Scientist: The target is a phosphopantetheine binding protein from Actinomycetes: MITLENVKGIMTECLSTRDGPVTIDLDSPIEIDSFTLVWILHLLEERHNIEIAPEQSDFPSLMSVRDLHGYLAENFPDRVSLEG

The starting antibody Fv, numbered sequentially along each chain, is: VH: DVQLQESGPSLVKPSQTLSLTCSVTGDTSDFSFWSWIRKFPGNRLEYMGYVFGSSITLYNPSLKSRISITRDTSKNQYYLDLNSVTTEDTATYYCANDATLYWGQGTLVTVSA VL: DIVLTQSPATLSVTPGNSVSLSCRASQSVGSNLHWYQQKSHESPRLLIKAASTLESGIPSRFSGSGSGTDFTLSINSVETEDFGMYFCQQTKAFPPTFGGGTKLEIK

Predicted complex (target, then binder):
């Protein structure tokens, strides 16, 4: 079950590797480009068995941790914890 | 720091396969984008594609099925194969890491009969 | 593909003066627009990432602005080492695309 903190951890890891150490909060929108998105989706699949095809995703370039977690809750409800 | 160096032939005949190697030194991650980019005469740049990690690839549709990018993590190298080249494939070829953050020096490849 | 149009193609300037280079995208790229410098016989060097973030080690006379479709690279008090080619690149959508470049040359 993927938690809000798991999503935060994945987004922080992907951004930190590209941009150096970052701290993000749950609600502030973050700019996500096409490469960062691919990385985030890969970690979601690898760690939480959530498969989202990059070419079929329609994610906005600005999204928060909570936005991504909410998308996962709506589209993969048996894989998401509402614990936050 | 990551350093990238292209190697391969400088002259390829039409209809042959262009094969290039990118040798990588420095800190590397299995979760990096290993890209090829080319610059045509006249300064037009084209992103060719990447391998992410060890085997996840995405290619520019403009290259159709002619392109293959592969990686050998044990040698810290990744490769470009471009099939059925024509004179229009004459360009300086660059390898690049992490979605264009670090670029190699570039190698000029001429396609000529 | 998202087309990036850079203008002017060539910009002649006397050292010490300031210049602005334009990059226009055919559709919104948000802030996913990056600026590179390429001097003769060198690889491209990242100057500005995400429209306005100055890359470490790049002089503060370089700055970037804009979002969506209209972007500007500004160089205050151009120095002789600044002459060369400047490219914009978008990474919002795959494939990443580049502008045609602006050549900055001595007047």
């Amino acid at each position: 079950m993927i938690t809000l903190e798991n999503v935060k951890g994945i987004m922080t890891e992907c951004l930190s590797t590209r941009d150096g150490p970052v701290t993000i909060d749950l609600d502030s929108p973050i700019e996500i480009d096409s490469f960062t998105l691919v990385w985030i989706l890969h970690l979601l699949e690898e760690r939480h068995n959530i498969e989202i095809a990059p070419e079929q995703s329609d994610f906005p370039s600005l999204m928060s941790v909570r936005d991504l977690h909410g998308y996962l809750a709506e589209n993969f409800p048996d894989r998401v914890s509402l614990e936050g | 720091d990551v350093q990238l160096q292209e190697s391969g032939p400088s002259l390829v005949k039409p209809s042959q396969t262009l094969s290039l190697t990118c040798s990588v030194t420095g800190d590397t991650s299995d979760f990096s984008f290993w890209s090829w980019i080319r610059k045509f005469p006249g300064n037009r740049l084209e992103y060719m594609g990447y391998v992410f990690g060890s085997s996840i690839t995405l290619y520019n549709p403009s290259l159709k099925s002619r392109i293959s990018i592969t990686r050998d993590t044990s040698k810290n190298q990744y490769y470009l194969d471009l099939n059925s080249v024509t004179t229009e494939d004459t360009a300086t070829y660059y390898c690049a890491n992490d979605a264009t953050l670090y670029w190699g020096q570039g190698t000029l490849v001429t396609v000529s009969a | 593909d998202i087309v990036l149009t850079q203008s002017p193609a060539t910009l002649s300037v006397t050292p010490g003066n300031s210049v602005s280079l334009s990059c226009r995208a055919s559709q919104s790229v948000g802030s996913n627009l990056h600026w590179y410098q390429q001097k003769s016989h060198e690889s491209p060097r990242l100057l500005i990432k995400a429209a306005s973030t100055l890359e470490s080690g790049i002089p503060s006379r370089f700055s970037g602005s804009g979002s969506g479709t209209d972007f500007t690279l500004s160089i205050n008090s151009v120095e002789t080492e600044d002459f060369g080619m400047y490219f914009c690149q978008q990474t919002k959508a795959f494939p990443p695309t580049f502008g045609g470049g602006t050549k900055l040359e001595i007047k």

Colleague: All structures and changes in binding here are computed, with no measurement to confirm them.

Scientist: The first variant swaps heavy-chain Ala99 to Tyr, light-chain Asn32 to Leu and light-chain Ala93 to Leu. The alanines graze target Arg18 and Ser34 respectively, while Asn32 contacts target Asp33 and hydrogen-bonds to Glu31. Does the association become less stable?

Colleague: No, it is predicted to become more stable, so this becomes the parent sequence. Tyr99 reaches target Thr17, Arg18, Phe35 and Trp39 and hydrogen-bonds to Thr36. Both leucines keep the old neighbours, and light-chain Ser31 gains a hydrogen bond to target Glu31 as position 32 loses one. Extra buried surface may help, but no single swap can take the credit.

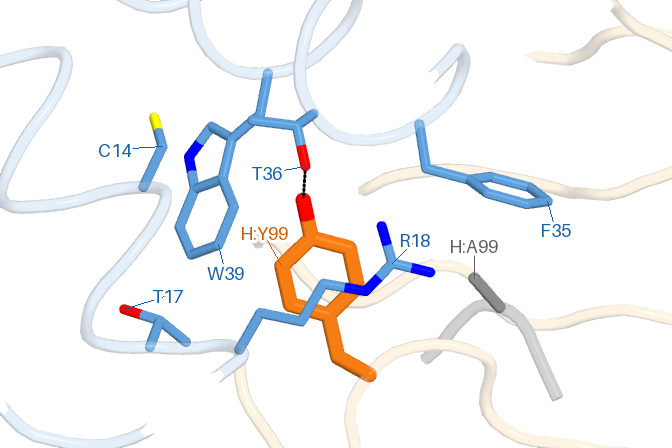
Heavy-chain Ala99 to Tyr near target Arg18, Phe35, Thr36 and Trp39, with the old side chain in gray overlaid on the new pose, the new one orange and the target blue. The close-ups each come from a single predicted structure, whose polar contacts are dashed; a bond that most other predictions lack is treated as absent in the text.

Scientist: Heavy-chain Asp98 rests against target Phe35, and light-chain Phe94 brushes target Ser34. With Asp98 to Gly and Phe94 to Ile, does the binder hold on any differently?

Colleague: Yes, its predicted hold loosens. Ile94 settles against target Ser34, but Gly98 loses contact, and light-chain Lys49 loses its salt bridge to target Asp19. Glycine may make the loop too flexible.

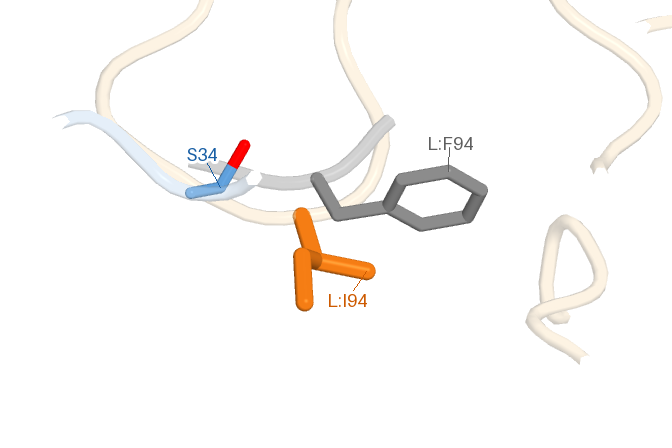
Light-chain Phe94 to Ile beside target Ser34.

Scientist: Take heavy-chain Phe33 to Ile and Phe52 to Asn, with light-chain Ser31 to Tyr. The phenylalanines together cover target Phe35, Val38, Trp39 and His42, and the serine hydrogen-bonds to target Glu31. Which binds more strongly, variant or parent?

Colleague: The parent sequence, by a wide predicted margin. The variant cannot be placed reliably, so its contacts are unknown. Removing two rings from a largely hydrophobic patch is a plausible cause.

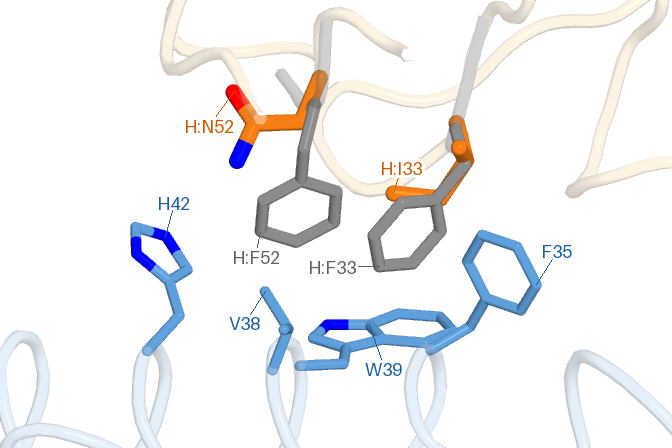
Heavy-chain Phe33 to Ile and Phe52 to Asn, overlaid on the parent pose near target Phe35, Val38, Trp39 and His42.

Scientist: Heavy-chain Tyr50 touches target Phe35, and light-chain Lys92 touches target Ser61. What do Tyr50 to His and Lys92 to Arg do to affinity?

Colleague: They are predicted to lower it. Both contacts survive, and Arg92 adds a hydrogen bond to target Ser61, so the contacts don't explain the drop. Perhaps the more polar histidine suits Phe35 less well.

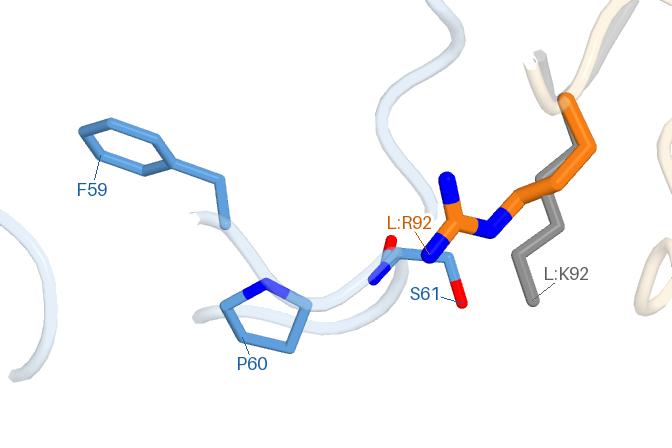
Light-chain Lys92 to Arg near target Phe59, Pro60 and Ser61.

Scientist: Heavy-chain Phe31 lies against target Trp39 and His42, while heavy-chain Tyr50 and light-chain Pro96 meet target Phe35. Would Phe31 to Thr, Tyr50 to Trp and Pro96 to Gly strengthen binding?

Colleague: No, it is expected to weaken. Trp50 adds target Val38, but Thr31 loses target His42 and Gly96 makes no lasting contact. The lost packing probably outweighs the gain.

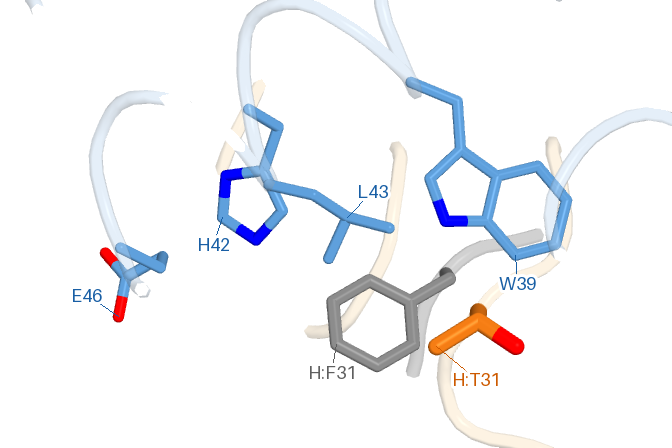
Heavy-chain Phe31 to Thr near target Trp39 and His42.

Scientist: Do heavy-chain Tyr50 to Phe, beside target Phe35, and light-chain Leu32 to Val, beside target Glu31 and Asp33, destabilize the association?

Colleague: No, predicted stability is about the same, and the parent sequence stays. Both keep their partners, and Phe50 adds target Val38, suggesting the hydroxyl is dispensable. Heavy-chain Tyr99 and light-chain Lys49 lose their bonds to target Thr36 and Asp19 at no evident net cost.

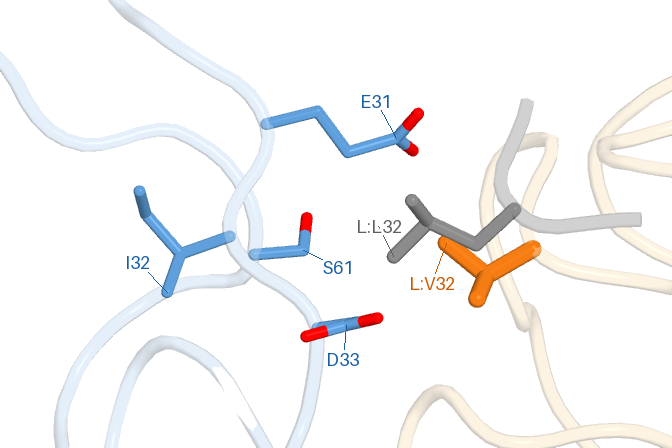
Light-chain Leu32 to Val near target Glu31 and Asp33.

Scientist: Heavy-chain Tyr99 spans target Thr17, Arg18, Phe35, Thr36 and Trp39, and light-chain Lys49 pairs with target Asp19. How does Tyr99 to Leu plus Lys49 to Tyr rank against the parent?

Colleague: The parent sequence is predicted to bind more strongly. Leu99 keeps only target Trp39, and Tyr49 hardly reaches target Asp19. Either swap could be responsible, perhaps because the edge around Arg18 and Asp19 prefers more polar partners.

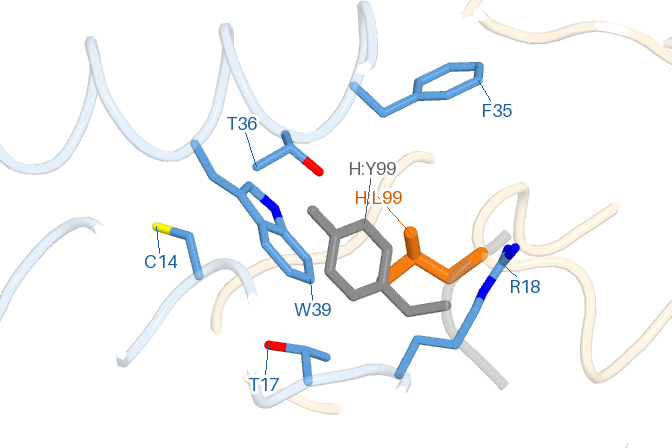
Heavy-chain Tyr99 to Leu near target Arg18, Phe35 and Trp39.

Scientist: Heavy-chain Phe31 sits on target Trp39 and His42, and light-chain Gly30 just skims target Glu31. What happens to affinity with Phe31 to Tyr and Gly30 to Leu?

Colleague: Predicted affinity rises, and both swaps join the parent sequence. Tyr31 keeps the ring contacts, adds target Leu43 and hydrogen-bonds to Glu46, while Leu30 lies against target Glu31 and Ser61. A hydroxyl suits a carboxylate, and leucine offers surface that glycine lacks, so either may contribute.

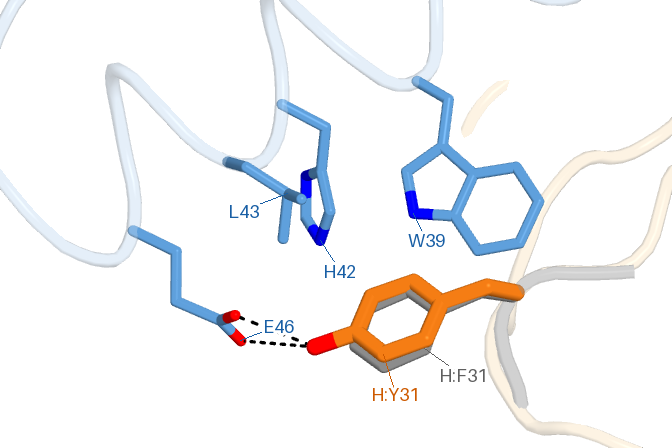
Heavy-chain Phe31 to Tyr near target Trp39, His42, Leu43 and Glu46.

Scientist: Heavy-chain Gly53 has no stable target contact, whereas heavy-chain Tyr99 has that broad footprint around target Arg18 and Trp39. Do Gly53 to Ala and Tyr99 to Asn make the binder less effective?

Colleague: No, it is predicted to bind more effectively, and both are carried forward. Ala53 stays clear of the target and Asn99 only grazes target Trp39, which heavy-chain Phe33 now contacts. That hardly explains the gain, though the loops may settle more favorably. The ring at 99 appears unnecessary.

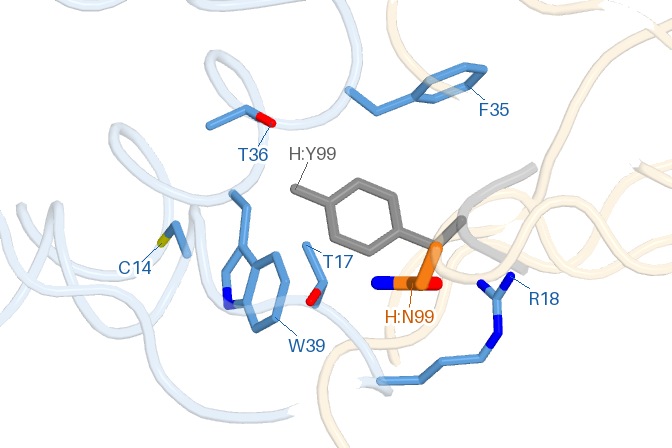
Heavy-chain Tyr99 to Asn near target Arg18, Phe35 and Trp39.

Scientist: Light-chain Ser31 hydrogen-bonds to target Glu31, and light-chain Pro96 touches target Phe35. Do Ser31 to Arg and Pro96 to Gly change the binder's hold?

Colleague: Yes, the modelled hold weakens. Arg31 lies against target Glu31 but retains only the backbone hydrogen bond, and Gly96 again leaves target Phe35. Proline's packing and rigidity may be missed, as may serine's hydroxyl.

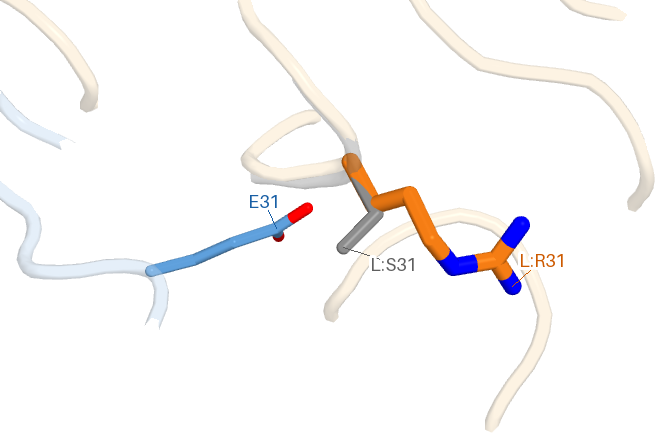
Light-chain Ser31 to Arg beside target Glu31.

Scientist: Heavy-chain Phe52 covers target Val38, Trp39 and His42, and heavy-chain Asp98 meets target Phe35. Which binds more strongly, the parent or Phe52 to Tyr with Asp98 to Phe?

Colleague: The prediction favors the parent sequence. Both positions keep their contacts, and Tyr52 adds a hydrogen bond to target His42, but heavy-chain Ile56 loses that histidine. The added bulk may disturb the fit.

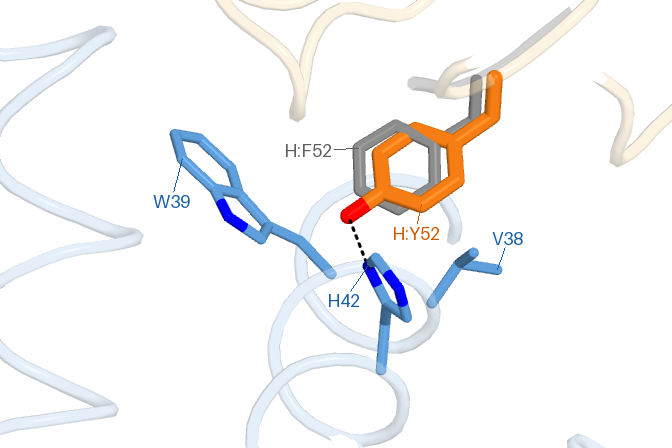
Heavy-chain Phe52 to Tyr near target Val38, Trp39 and His42.

Scientist: Now that same heavy-chain Phe52 to Ile, with light-chain Lys92 to Arg and Phe94 to Asn. Lys92 touches target Ser61 and shares a backbone hydrogen bond with target Ser34, which Phe94 brushes. What does this do to affinity?

Colleague: Computed affinity falls. Ile52 keeps only target Trp39, and heavy-chain Tyr31 loses target His42 and Glu46. Arg92 trades the backbone bond for one to target Ser61, while Asn94 remains marginal. The ring at 52 may help position Tyr31.

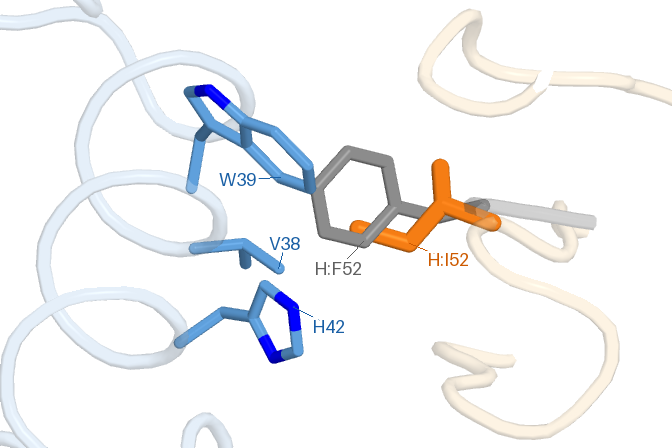
Heavy-chain Phe52 to Ile near target Val38, Trp39 and His42.

Scientist: Heavy-chain Tyr31 covers target Trp39, His42, Leu43 and Glu46, while heavy-chain Tyr102 has no lasting contact. Light-chain Thr91 hydrogen-bonds to target Asp33 and Ser34 and touches Phe35. Do Tyr31 to Ser, Tyr102 to Glu and Thr91 to Asn make binding less effective?

Colleague: Yes, according to the prediction. Asn91 preserves threonine's contacts and Glu102 stays off the target, but Ser31 reaches only target Trp39. The missing ring at 31 is the likeliest cause.

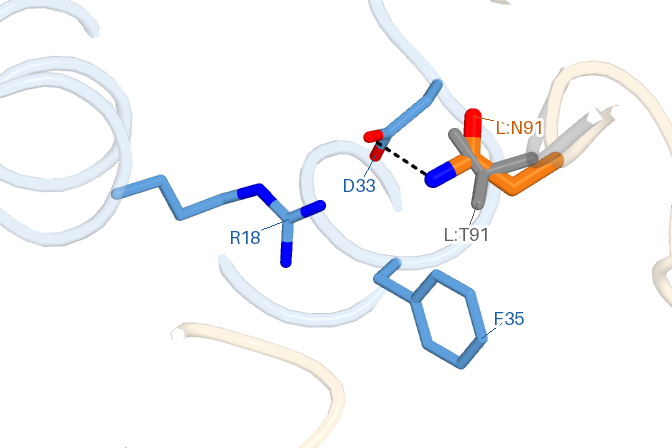
Light-chain Thr91 to Asn near target Arg18, Asp33 and Phe35.

Scientist: Near that same Tyr31, heavy-chain Phe33 contacts target Phe35, Val38 and Trp39. Would heavy-chain Tyr31 to Asn and Phe33 to Met strengthen binding?

Colleague: No, it is predicted to weaken greatly. Asn31 retains only target Trp39, while Met33 keeps target Phe35 and Val38 but loses Trp39. Losing both rings probably leaves this helix poorly covered.

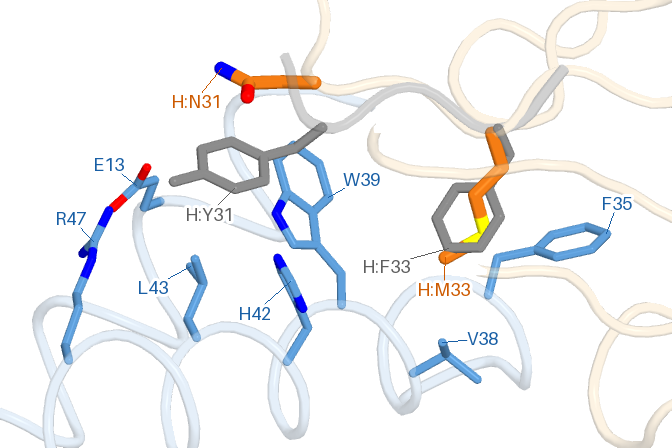
Heavy-chain Tyr31 to Asn and Phe33 to Met near target Phe35, Val38, Trp39 and His42.

Scientist: Consider heavy-chain Tyr31 to Pro and Tyr50 to Met, replacing the partners of target Glu46 and Phe35 respectively. Is the association less stable?

Colleague: Yes, modelled stability drops. Pro31 touches only target Trp39, Met50 meets target Val38 instead of Phe35, and heavy-chain Phe52 loses Val38. Hydrophobicity alone seems a poor substitute for broad, flat rings.

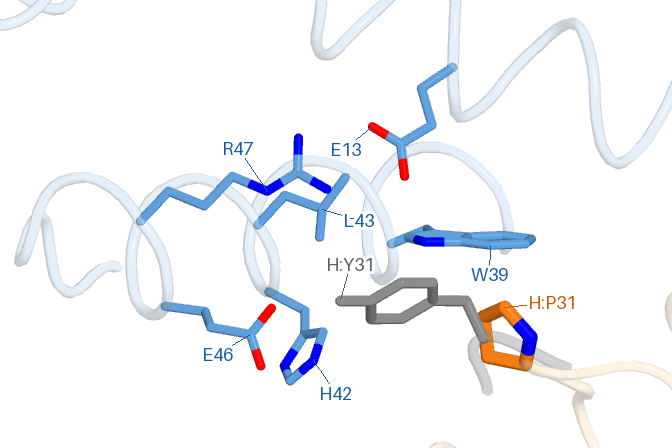
Heavy-chain Tyr31 to Pro near target Trp39, His42, Leu43 and Glu46.

Scientist: Light-chain Lys49 now only skims target Thr17, Arg18 and Asp19, and light-chain Pro96 still meets target Phe35. With Lys49 to Tyr and Pro96 to Trp, does the hold change?

Colleague: Yes, it is predicted to be far weaker. No trustworthy pose emerges, so there are no contacts to read. Tryptophan may be too large for the space beside target Phe35, though Tyr49 could also contribute.

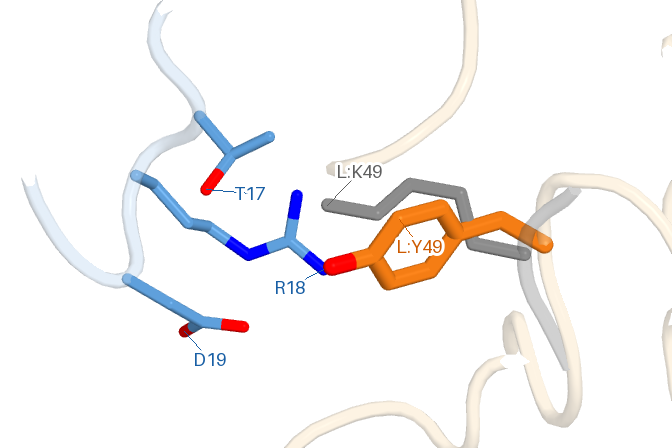
Light-chain Lys49 to Tyr, overlaid on the parent pose near target Thr17, Arg18 and Asp19.

Scientist: Take heavy-chain Phe52 to Leu, over target Val38, Trp39 and His42, with heavy-chain Asp98 to Glu, beside target Phe35. How does that rank against the parent?

Colleague: The parent sequence is expected to bind more strongly. Glu98 adds a backbone hydrogen bond with target Arg18, but Leu52 loses target Val38, and heavy-chain Tyr31 again loses target His42 and Glu46. That echoes isoleucine at 52, suggesting the ring supports its neighbour.

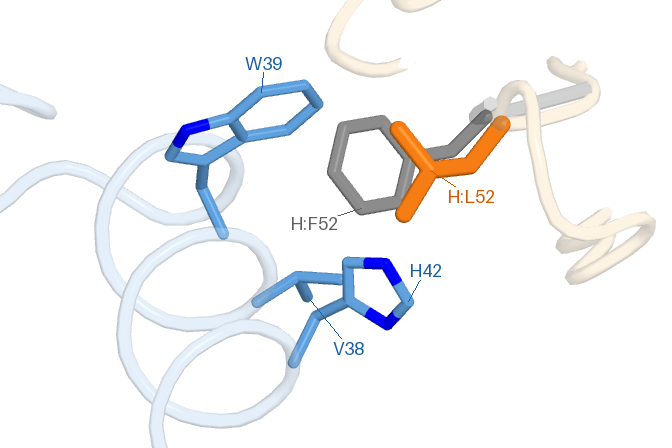
Heavy-chain Phe52 to Leu near target Val38, Trp39 and His42.

Scientist: What happens to affinity with heavy-chain Phe33 to Ile, against target Phe35, Val38 and Trp39, plus light-chain Lys49 to Ser, at the fringe of target Thr17, Arg18 and Asp19?

Colleague: Predicted affinity falls sharply. Ile33 touches the same residues and Ser49 gives up only faint contacts, so the contacts don't explain a loss this large. Every variant replacing Phe33 fares far worse, hinting that its shape matters, though none changes it alone.

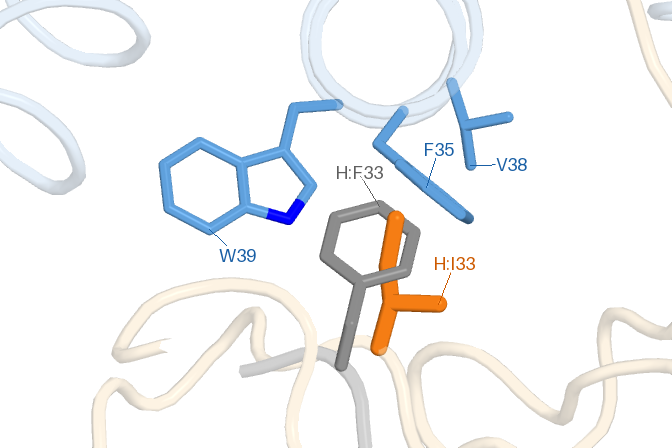
Heavy-chain Phe33 to Ile near target Phe35, Val38 and Trp39.

Scientist: Which design is best overall?

Colleague: The one carrying heavy-chain Tyr31, Ala53 and Asn99 with light-chain Leu30, Leu32 and Leu93. It has a confidently modelled interface and is predicted to bind far better than the start: VH: DVQLQESGPSLVKPSQTLSLTCSVTGDTSDYSFWSWIRKFPGNRLEYMGYVFASSITLYNPSLKSRISITRDTSKNQYYLDLNSVTTEDTATYYCANDNTLYWGQGTLVTVSA VL: DIVLTQSPATLSVTPGNSVSLSCRASQSVLSLLHWYQQKSHESPRLLIKAASTLESGIPSRFSGSGSGTDFTLSINSVETEDFGMYFCQQTKLFPPTFGGGTKLEIK

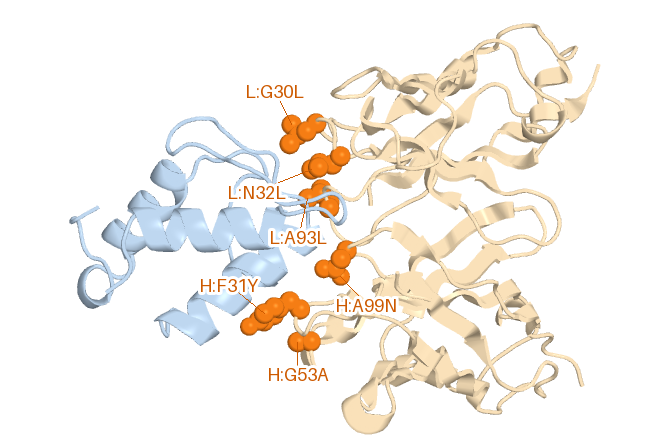
The final complex, with the target pale blue, the binder pale orange and side chains that differ from the start as orange spheres.

Scientist: So what does this target want from a binder?

Colleague: The predictions favor aromatic rings along the target helix from Phe35 to Glu46. Heavy-chain Phe33, Tyr47 and Tyr50 surround target Phe35, joined by heavy-chain Asp98 and compact light-chain Pro96, and phenylalanine seems acceptable at 50. Heavy-chain Phe52 covers target Val38, Trp39 and His42, while heavy-chain Tyr31 combines ring packing with a hydroxyl for target Glu46.

On the light chain, they favor hydrogen bonds from Ser31 to target Glu31, from Thr91 to target Asp33 and Ser34, and from the Lys92 backbone to target Ser34, with aliphatic side chains at 30 and 32. Heavy-chain position 99 can be small and polar.

They disfavor non-aromatic residues at heavy-chain 31, 33, 50 and 52, and glycine or tryptophan at light-chain 96. An added hydrogen bond often fails to rescue a variant that loses packing. Because the swaps come in groups, each of these preferences remains an inference.